# Designing a nanobody against a DUF4177 domain-containing protein

A glutamate on a helix, flanked by leucine and valine side chains, was the most distinctive residue of this site: a negative charge beside a largely oily surface. It belonged to the target, a DUF4177 domain-containing protein from Traorella massiliensis, and the binder was a nanobody (VHH).

Target sequence: MKHYQTIYYRHRGAWTDKDSQRLNNLMNEVAKLGFRLVSTVNHSPSRDNASDETILLFFELDIPEKQ

Starting nanobody: QVQLVESGGGLVQAGGSLRLSCAASGRTSSLSAFGWFRQAQGKEREFVATIYLSINFLYYTNSVKGRFTISRDDATNTVYLQMNSLKPEDTAIYYCAAKSRAKRVLLYYPKEYDYWGQGTQVTVSS

A model of the two together, with the target as the first chain:
Amino acid sequence: MKHYQTIYYRHRGAWTDKDSQRLNNLMNEVAKLGFRLVSTVNHSPSRDNASDETILLFFELDIPEKQ
Amino acid sequence: QVQLVESGGGLVQAGGSLRLSCAASGRTSSLSAFGWFRQAQGKEREFVATIYLSINFLYYTNSVKGRFTISRDDATNTVYLQMNSLKPEDTAIYYCAAKSRAKRVLLYYPKEYDYWGQGTQVTVSS
């Protein structure tokens, strides 16, 4: 049985190495839980607020069915 | 070591709500996750919800999504399970569990958890 989880990463301003480190930590911690990253989507705010972005990360967990 | 004490169980009519509490004491700084499990009479203990503390990751079994919410009060080392829209099939003994740090954490398996409370009975009448 497959289970899906969405996690949000929001940043403001220009993308920096700190953003990359935080995102890597998030992905690695979720991987410890057995989830696999399957897709990402970037959600940009309106044209007049393009410095604020949310990244949606979609994770999948495959739980073996009980016999 | 860590001690867990559940409270807040009881009898409630279908559609009602209960909030369970799990007070943790002892060496709580070493914990990486808390979980709620339940066991109905004649059934195996099953996963309900978990919180993975390092990233505040919340995960629920499908049958409780949208009805149950796990949360934690860091100041009091207390974990809660808010149970809304209760159904007769939610009737069970509810257990709080806690896990020490590990590289790999399969939080839906009871055997992954190191510490367990004594349980609190939840009964939902139709």
């Amino acid at each position: 049985m497959k289970h899906y989880q969405t996690i949000y990463y929001r940043h403001r301003g220009a993308w920096t190495d700190k953003d990359s480190q935080r995102l890597n930590n998030l992905m690695n911690e979720v991987a410890k839980l057995g989830f696999r990253l399957v897709s990402t989507v970037n959600h940009s705010p309106s044209r007049d607020n393009a410095s604020d972005e949310t990244i949606l990360l979609f994770f999948e967990l495959d739980i073996p069915e009980k016999q | 070591q860590v001690q867990l004490v559940e409270s807040g169980g009881g009898l409630v009519q279908a559609g009602g709500s209960l909030r369970l509490s799990c007070a943790a004491s002892g060496r709580t700084s070493s914990l990486s996750a808390f979980g709620w499990f339940r066991q109905a009479q004649g059934k195996e203990r099953e996963f309900v919800a978990t919180i993975y503390l390092s990233i505040n990751f919340l995960y629920y079994t499908n049958s409780v999504k949208g009805r149950f919410t796990i949360s934690r009060d860091d100041a009091t080392n207390t974990v809660y399970l808010q149970m809304n829209s209760l159904k007769p099939e939610d009737t069970a003994i509810y257990y709080c569990a806690a896990k020490s740090r590990a590289k790999r954490v399969l939080l839906y398996y009871p055997k992954e958890y190191d510490y367990w409370g004594q349980g609190t009975q939840v009964t939902v009448s139709s």

All structures and binding effects described here came from computational models, and none should be taken as a laboratory result. Residues are numbered sequentially along each chain, without an antibody numbering scheme.

The glutamate was target E29. With L26, V30, K32 and L33 it formed the helical part of the site, while target H3, Q5, I7, L61 and I63 lay on strands, and F35 and P64 in loops. In the starting model, the nanobody's CDR2 spanned both parts: Y52 and S54 hydrogen-bonded to E29, I55 lay against the helix, F57 bridged helix and strand, and Y59 rested on H3, F35 and L61. From CDR3, V105 and L107 met target L33, and Y108 met L61 and I63.

Each step introduced one or more mutations into the best design so far, called the parent, and was compared with it.

## Step 1: F57I/Y109D

The double mutant F57I/Y109D ranked better than the starting design and became the parent. In CDR2, isoleucine at position 57 touched the same target residues as the phenylalanine had: Q5, I7, V30, L33 and F35. In CDR3, Y109 had only grazed target P64, and the aspartate made no lasting contact.

Nearby, binder I55 gained contact with target V30, N62 with M1, and Y108 with P64, while the hydrogen bonds from binder L58 to Q5 and Y59 to H3 disappeared. A smaller hydrophobic side chain at 57 may have let the interface settle differently, but this step could not separate the two mutations.

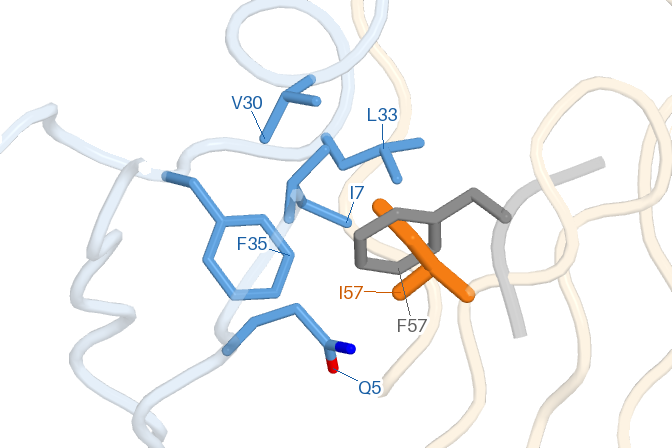
F57I beside target Q5, I7, V30, L33 and F35, with the old side chain in gray, the new one in orange and target residues in blue. Each close-up shows one of several predicted models, with close polar atoms joined by dashes; the discussion ignores those that don't recur across predictions.

## Step 2: S54R

S54R left the ranking about where it was, and the parent was kept. Serine 54 in CDR2 had hydrogen-bonded to target E29; arginine lay along that glutamate and formed a salt bridge with it. The charges were complementary, but the new interaction replaced an existing one. An exposed salt bridge also has to repay the cost of shedding water and ordering a long side chain, which may explain the even trade.

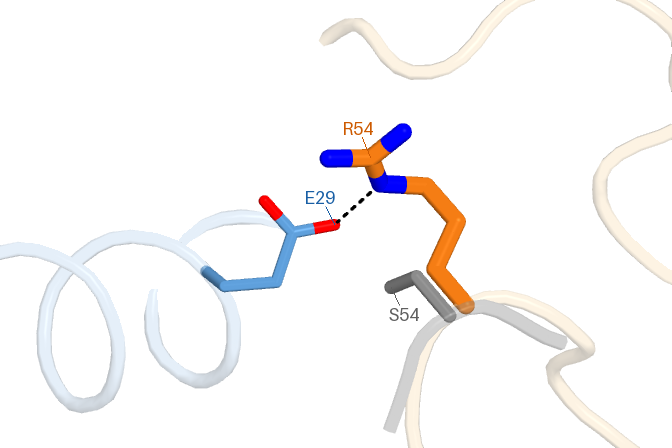
S54R beside target E29.

## Step 3: R104N

With R104N, predicted binding was far weaker, and the model could no longer place the nanobody reliably. The mutation was dropped. R104 in CDR3 had made only glancing contact with target K32, so its contacts did not explain the size of the loss. An effect on the shape of the loop was possible, but was not demonstrated.

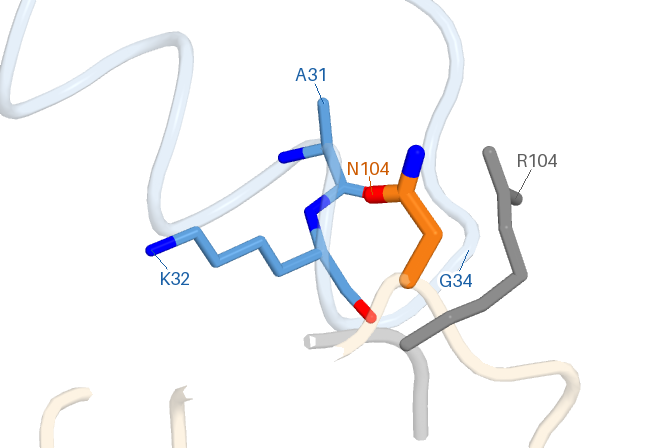
R104N near target A31, K32 and G34.

## Step 4: Y108F

Y108F ranked far worse than the parent, with no dependable binding arrangement, and was discarded. This CDR3 tyrosine had rested against target L61, I63 and P64. Phenylalanine retains the ring and lacks only the hydroxyl, and no hydrogen bond from that hydroxyl to the target had been seen. The contacts therefore left the result unexplained: a conservative substitution was not necessarily a harmless one.

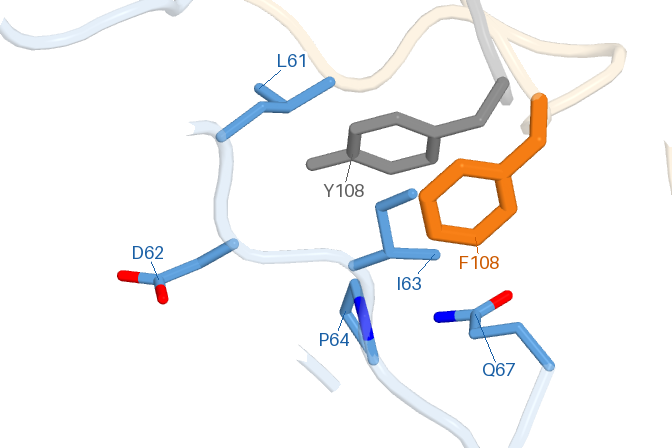
Y108F with target L61, D62, I63, P64 and Q67.

## Step 5: Y52F/L107Y

Combining Y52F with L107Y made predicted binding much weaker, and the parent stayed. Y52 in CDR2 had hydrogen-bonded to target E29 and touched L33, which L107 in CDR3 also contacted. The variant gave no trustworthy complex. Phenylalanine cannot supply the tyrosine's hydrogen bond, and a larger ring at 107 might have crowded L33. Either change, or both, could have been responsible.

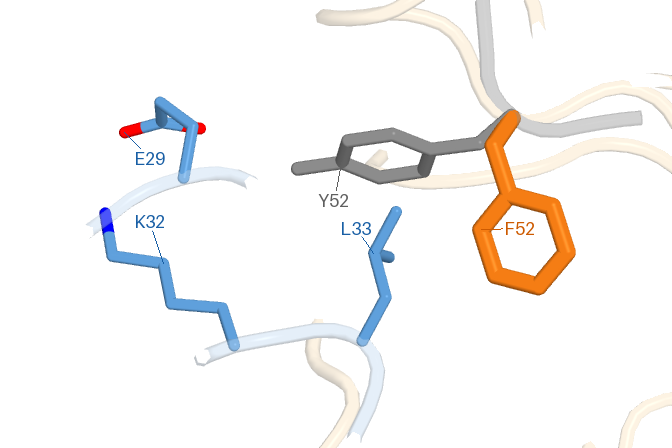
Y52F near target E29, K32 and L33.

## Step 6: Y59D

Y59D ranked far below the parent and was not retained. The CDR2 tyrosine had covered target H3, F35, L61 and I63, a mostly hydrophobic patch well suited to a broad ring. With aspartate, the position of the nanobody became uncertain. The likely reason was that a short, charged side chain both gave up that coverage and brought a carboxylate to a surface that could not replace its water.

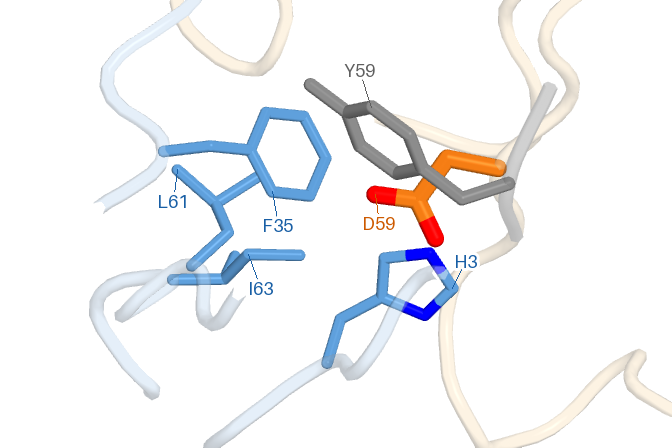
Y59D, with the variant laid onto the parent's pose, beside target H3, F35, L61 and I63.

## Step 7: I55T

Predicted binding fell sharply with I55T, which was set aside. Isoleucine 55 in CDR2 had leaned against target E29 and V30, whereas the threonine variant could not be docked with confidence. Threonine branches at the same carbon as isoleucine but is shorter and carries a hydroxyl, suggesting that this part of the helix needed more nonpolar surface.

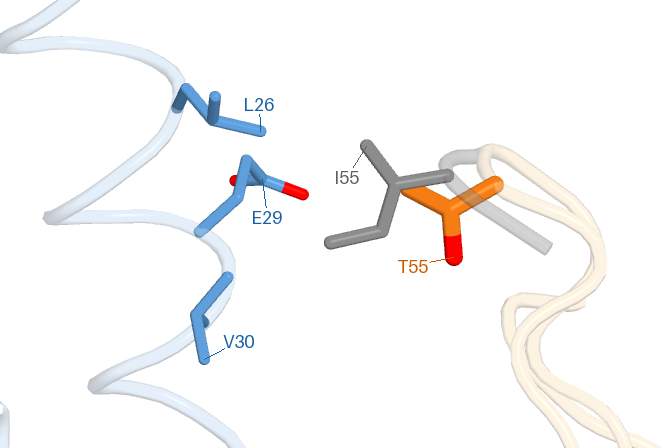
I55T, with the variant superimposed on the parent's pose, near target L26, E29 and V30.

## Step 8: I57V

I57V also ranked far worse, leaving the parent unchanged. In CDR2, I57 had reached target Q5, I7, V30, L33 and F35, where helix and strand met. Valine is just one carbon smaller, yet no reliable complex emerged. It may have been too short to fill that junction, although such a large effect from so small a change was hard to explain from contacts alone.

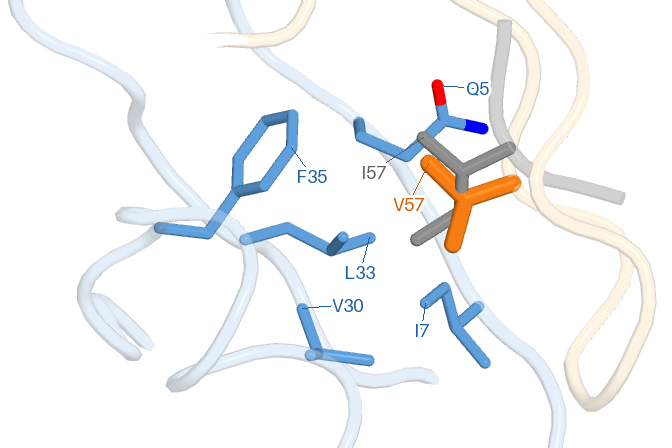
I57V among target Q5, I7, V30, L33 and F35.

## Step 9: Y108K

The Y108K variant had far weaker predicted binding and was rejected. The CDR3 tyrosine's contacts with target L61, I63 and P64 gave way to an unresolved interface. A flexible, charged lysine is a poor substitute for a flat ring on nonpolar residues. Since phenylalanine had fared badly too, however, loss of the ring could not be the whole explanation at this position; the predictions seemed to favor tyrosine specifically.

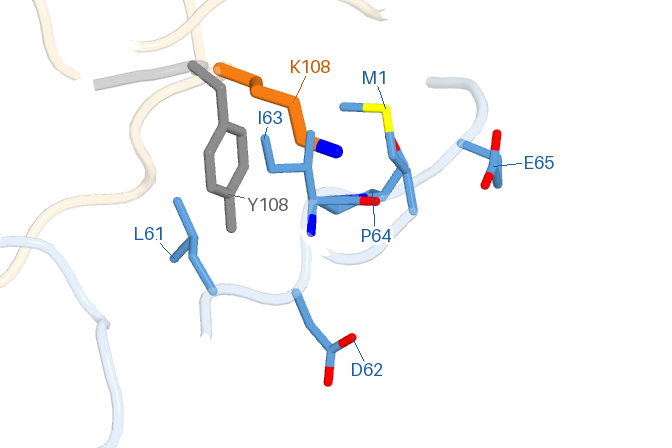
Y108K, with the variant laid onto the parent's pose, near target M1, L61, D62, I63, P64 and E65.

## Step 10: I55L

I55L strengthened predicted binding and was carried forward as the new parent. Isoleucine at this CDR2 position had touched target E29 and V30; leucine touched L26 and E29. Neighboring binder I57 lost its contacts with V30 and L33.

The two side chains have the same atoms, but leucine branches farther from the backbone. That shape probably fitted the helix near L26 better. The design improved despite losing contacts, so a longer contact list was not in itself a sign of a better interface.

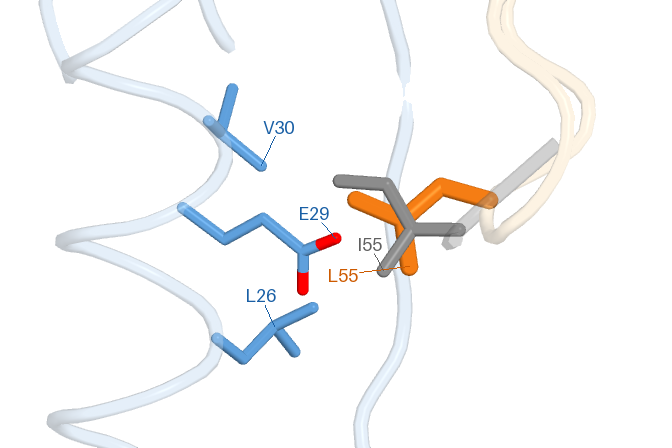
I55L against target L26, E29 and V30.

## Step 11: S54R

Introduced into the parent carrying L55, S54R ranked better and was adopted. As in step 2, the CDR2 serine's hydrogen bond to target E29 was replaced by side-chain contact and a salt bridge. The contacts alone did not explain the different outcome. The only sequence difference was the adjacent leucine, which may have positioned the loop so that arginine met E29 more favorably. The value of a mutation depended on its neighbors.

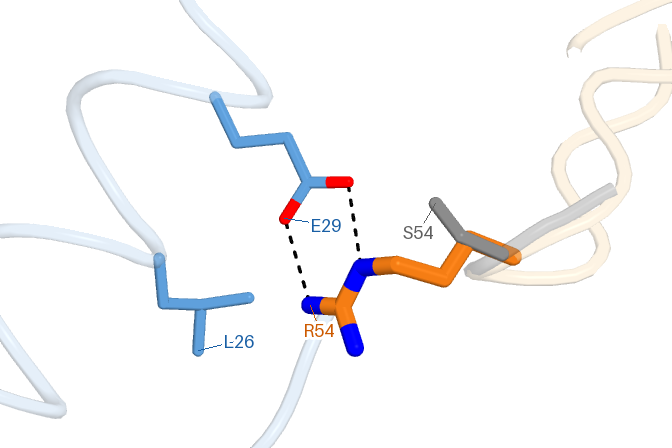
S54R with target L26 and E29.

## Step 12: I57F

Restoring the original phenylalanine with I57F ranked worse, so isoleucine stayed. I57 had touched target Q5, I7 and F35. The ring kept those contacts and added V30 and L33, while binder framework residue E46 came against target K66.

Phenylalanine may have been slightly too bulky for the rest of CDR2 to sit at its best. Together with the valine result, this suggested a narrow size preference at 57. It also supported a contribution from F57I in step 1, although the background had since changed.

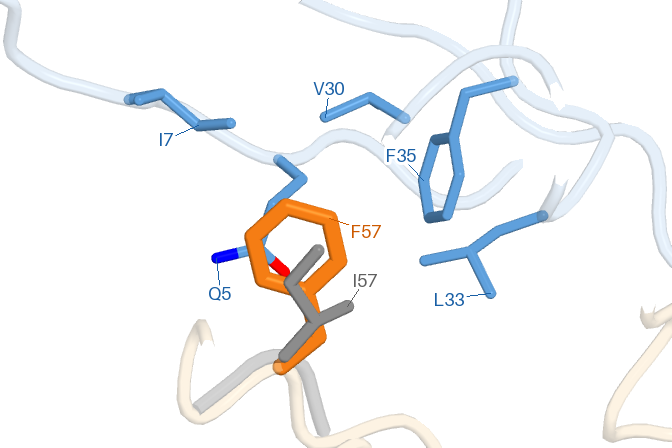
I57F among target Q5, I7, V30, L33 and F35.

## Step 13: L55V

Predicted binding was weaker with L55V, and leucine was retained. Valine still touched target L26 and E29 from CDR2, and binder I57 regained V30 and L33, as when position 55 had held isoleucine. Valine and isoleucine both branch next to the backbone, and both ranked below leucine, consistent with a preference for hydrophobic bulk carried farther out.

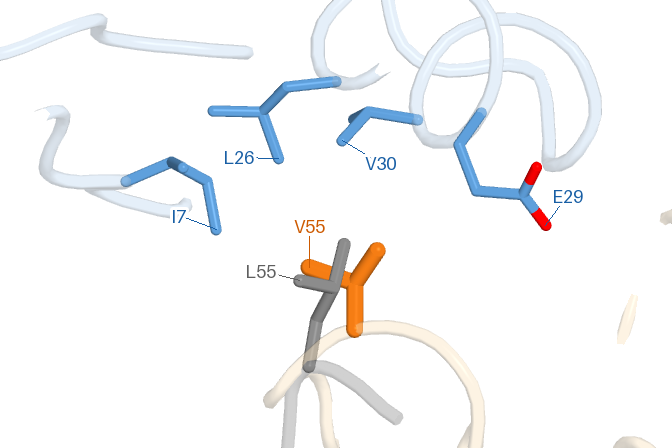
L55V near target I7, L26, E29 and V30.

## Step 14: L55H/P110L

The pair L55H/P110L ranked far worse and was not kept. In CDR2, histidine preserved the leucine's contact with target L26 and exchanged nonpolar contact with E29 for a hydrogen bond. Binder N56 also gained a backbone hydrogen bond to target Q5. Position 110 in CDR3 had no stable target contact before or after.

A polar ring may have suited position 55 poorly, as polar threonine seemed to, or removing proline may have loosened CDR3. The loss could not be assigned to either mutation.

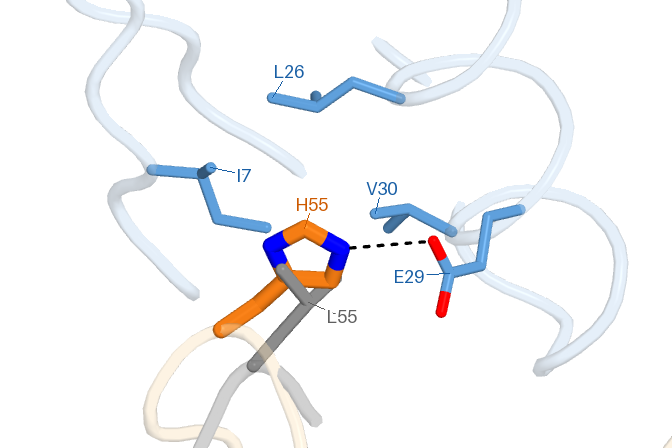
L55H near target I7, L26, E29 and V30.

## Step 15: V105D/D109Y

V105D/D109Y gave stronger predicted binding and became the parent. Both mutations were in CDR3. V105 had formed a backbone-to-backbone hydrogen bond with target K32; aspartate preserved it, added a salt bridge to that lysine and touched L33. At 109, the original tyrosine returned and lay against target P64, where aspartate had made no persistent contact.

Binder R101 also came close to target K32, a pairing of like charges that the new aspartate may have offset. Both the salt bridge and the ring against proline were plausible benefits, and neither was tested alone.

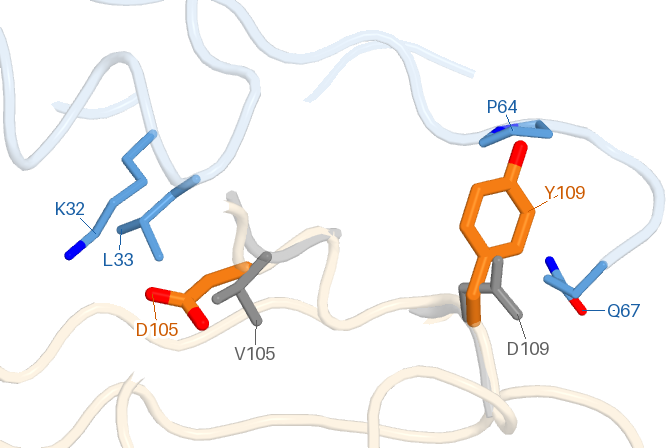
V105D and D109Y with target K32, L33, P64 and Q67.

## Step 16: L58F/R104H

L58F/R104H ranked about the same as the parent, which was therefore kept. Position 58 in CDR2 only brushed target H3 and Q5 with either side chain, and position 104 in CDR3 remained marginal to K32. Binder R101 moved away from K32, but A102 lost a backbone hydrogen bond to it and Y109 lost contact with P64. These changes may have balanced out. Unlike asparagine in step 3, histidine was tolerated at 104, at least in this background and with F58.

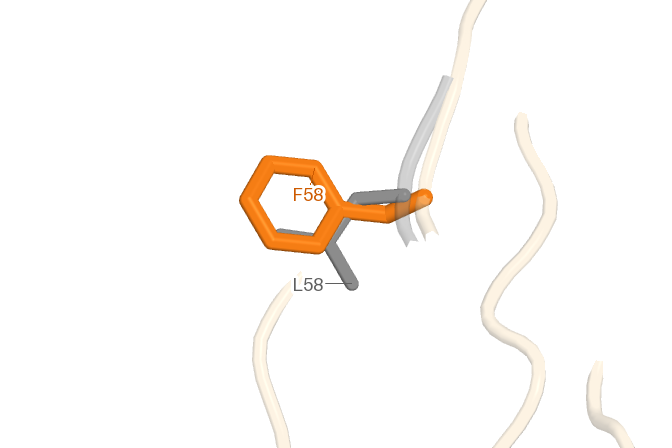
L58F, with no target residue close enough to be drawn.

## Step 17: Y52H

Y52H weakened predicted binding and was not adopted. The CDR2 tyrosine had touched target E29 and L33 and hydrogen-bonded to E29; histidine kept only the L33 contact. Binder R54 also stopped lying along E29, L55 lost L26, and R101 moved away from K32. The shorter histidine probably could not reach the glutamate, and tyrosine may have helped hold the neighboring residues against the helix.

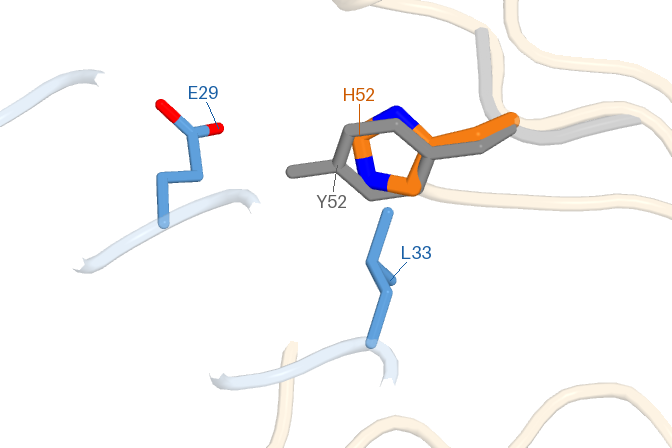
Y52H beside target E29 and L33.

## Step 18: Y52D/A102T

With Y52D/A102T the design ranked far worse, no credible complex was obtained, and the parent stood. Y52 in CDR2 had engaged target E29 and L33, and A102 in CDR3 had made a backbone hydrogen bond to K32. Aspartate removed the ring and would have brought negative charge toward E29, while a branched threonine might have disturbed the CDR3 backbone. Their separate effects remained unknown.

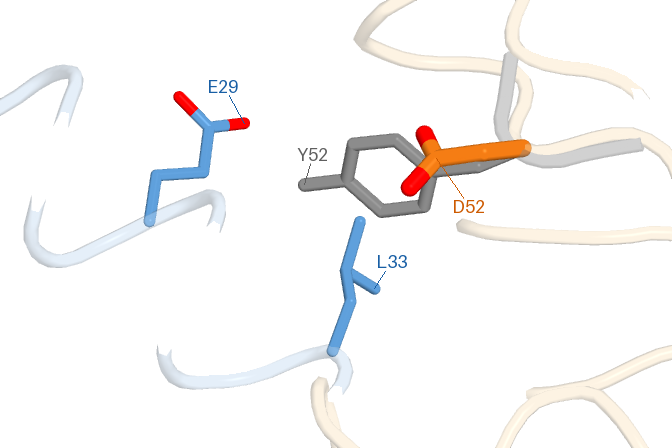
Y52D, with the variant superimposed on the parent's pose, near target E29 and L33.

## The resulting design

The best design was the one from step 15. It differed from the start by S54R/I55L/F57I/V105D, since position 109 had returned to tyrosine. It ranked far better than the starting nanobody, and its interface was predicted with confidence.

Final nanobody: QVQLVESGGGLVQAGGSLRLSCAASGRTSSLSAFGWFRQAQGKEREFVATIYLRLNILYYTNSVKGRFTISRDDATNTVYLQMNSLKPEDTAIYYCAAKSRAKRDLLYYPKEYDYWGQGTQVTVSS

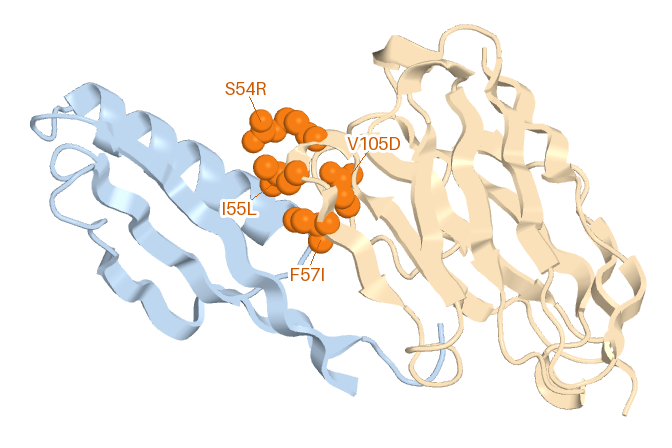
The whole final complex, with the target in pale blue, the binder in pale orange and side chains that differ from the start as orange spheres.

## What this target wants from a binder

On the helix, the predictions favored complementary partners for both charged residues. Target E29 took a hydrogen bond from binder Y52 and salt bridges from R54 and R101, with R54 improving the ranking only once L55 was present. Target K32 took backbone hydrogen bonds from binder A102 and D105, and a salt bridge from D105, whose benefit was seen only together with Y109.

The nonpolar surfaces favored exact shapes: leucine at binder position 55 against target L26, and isoleucine at 57 against Q5, I7 and F35, with L107 beside L33. Tyrosines at 59 and 108 covered the patch formed by target H3, F35, L61, I63 and P64, and Y109 added contact with P64.

The predictions argued against shorter or polar side chains at 55, valine or phenylalanine at 57, asparagine at 104, and every tested replacement of the tyrosines at 52, 59 and 108. Above all, they favored close fit over additional contacts, and judging each mutation in the company of its neighbors.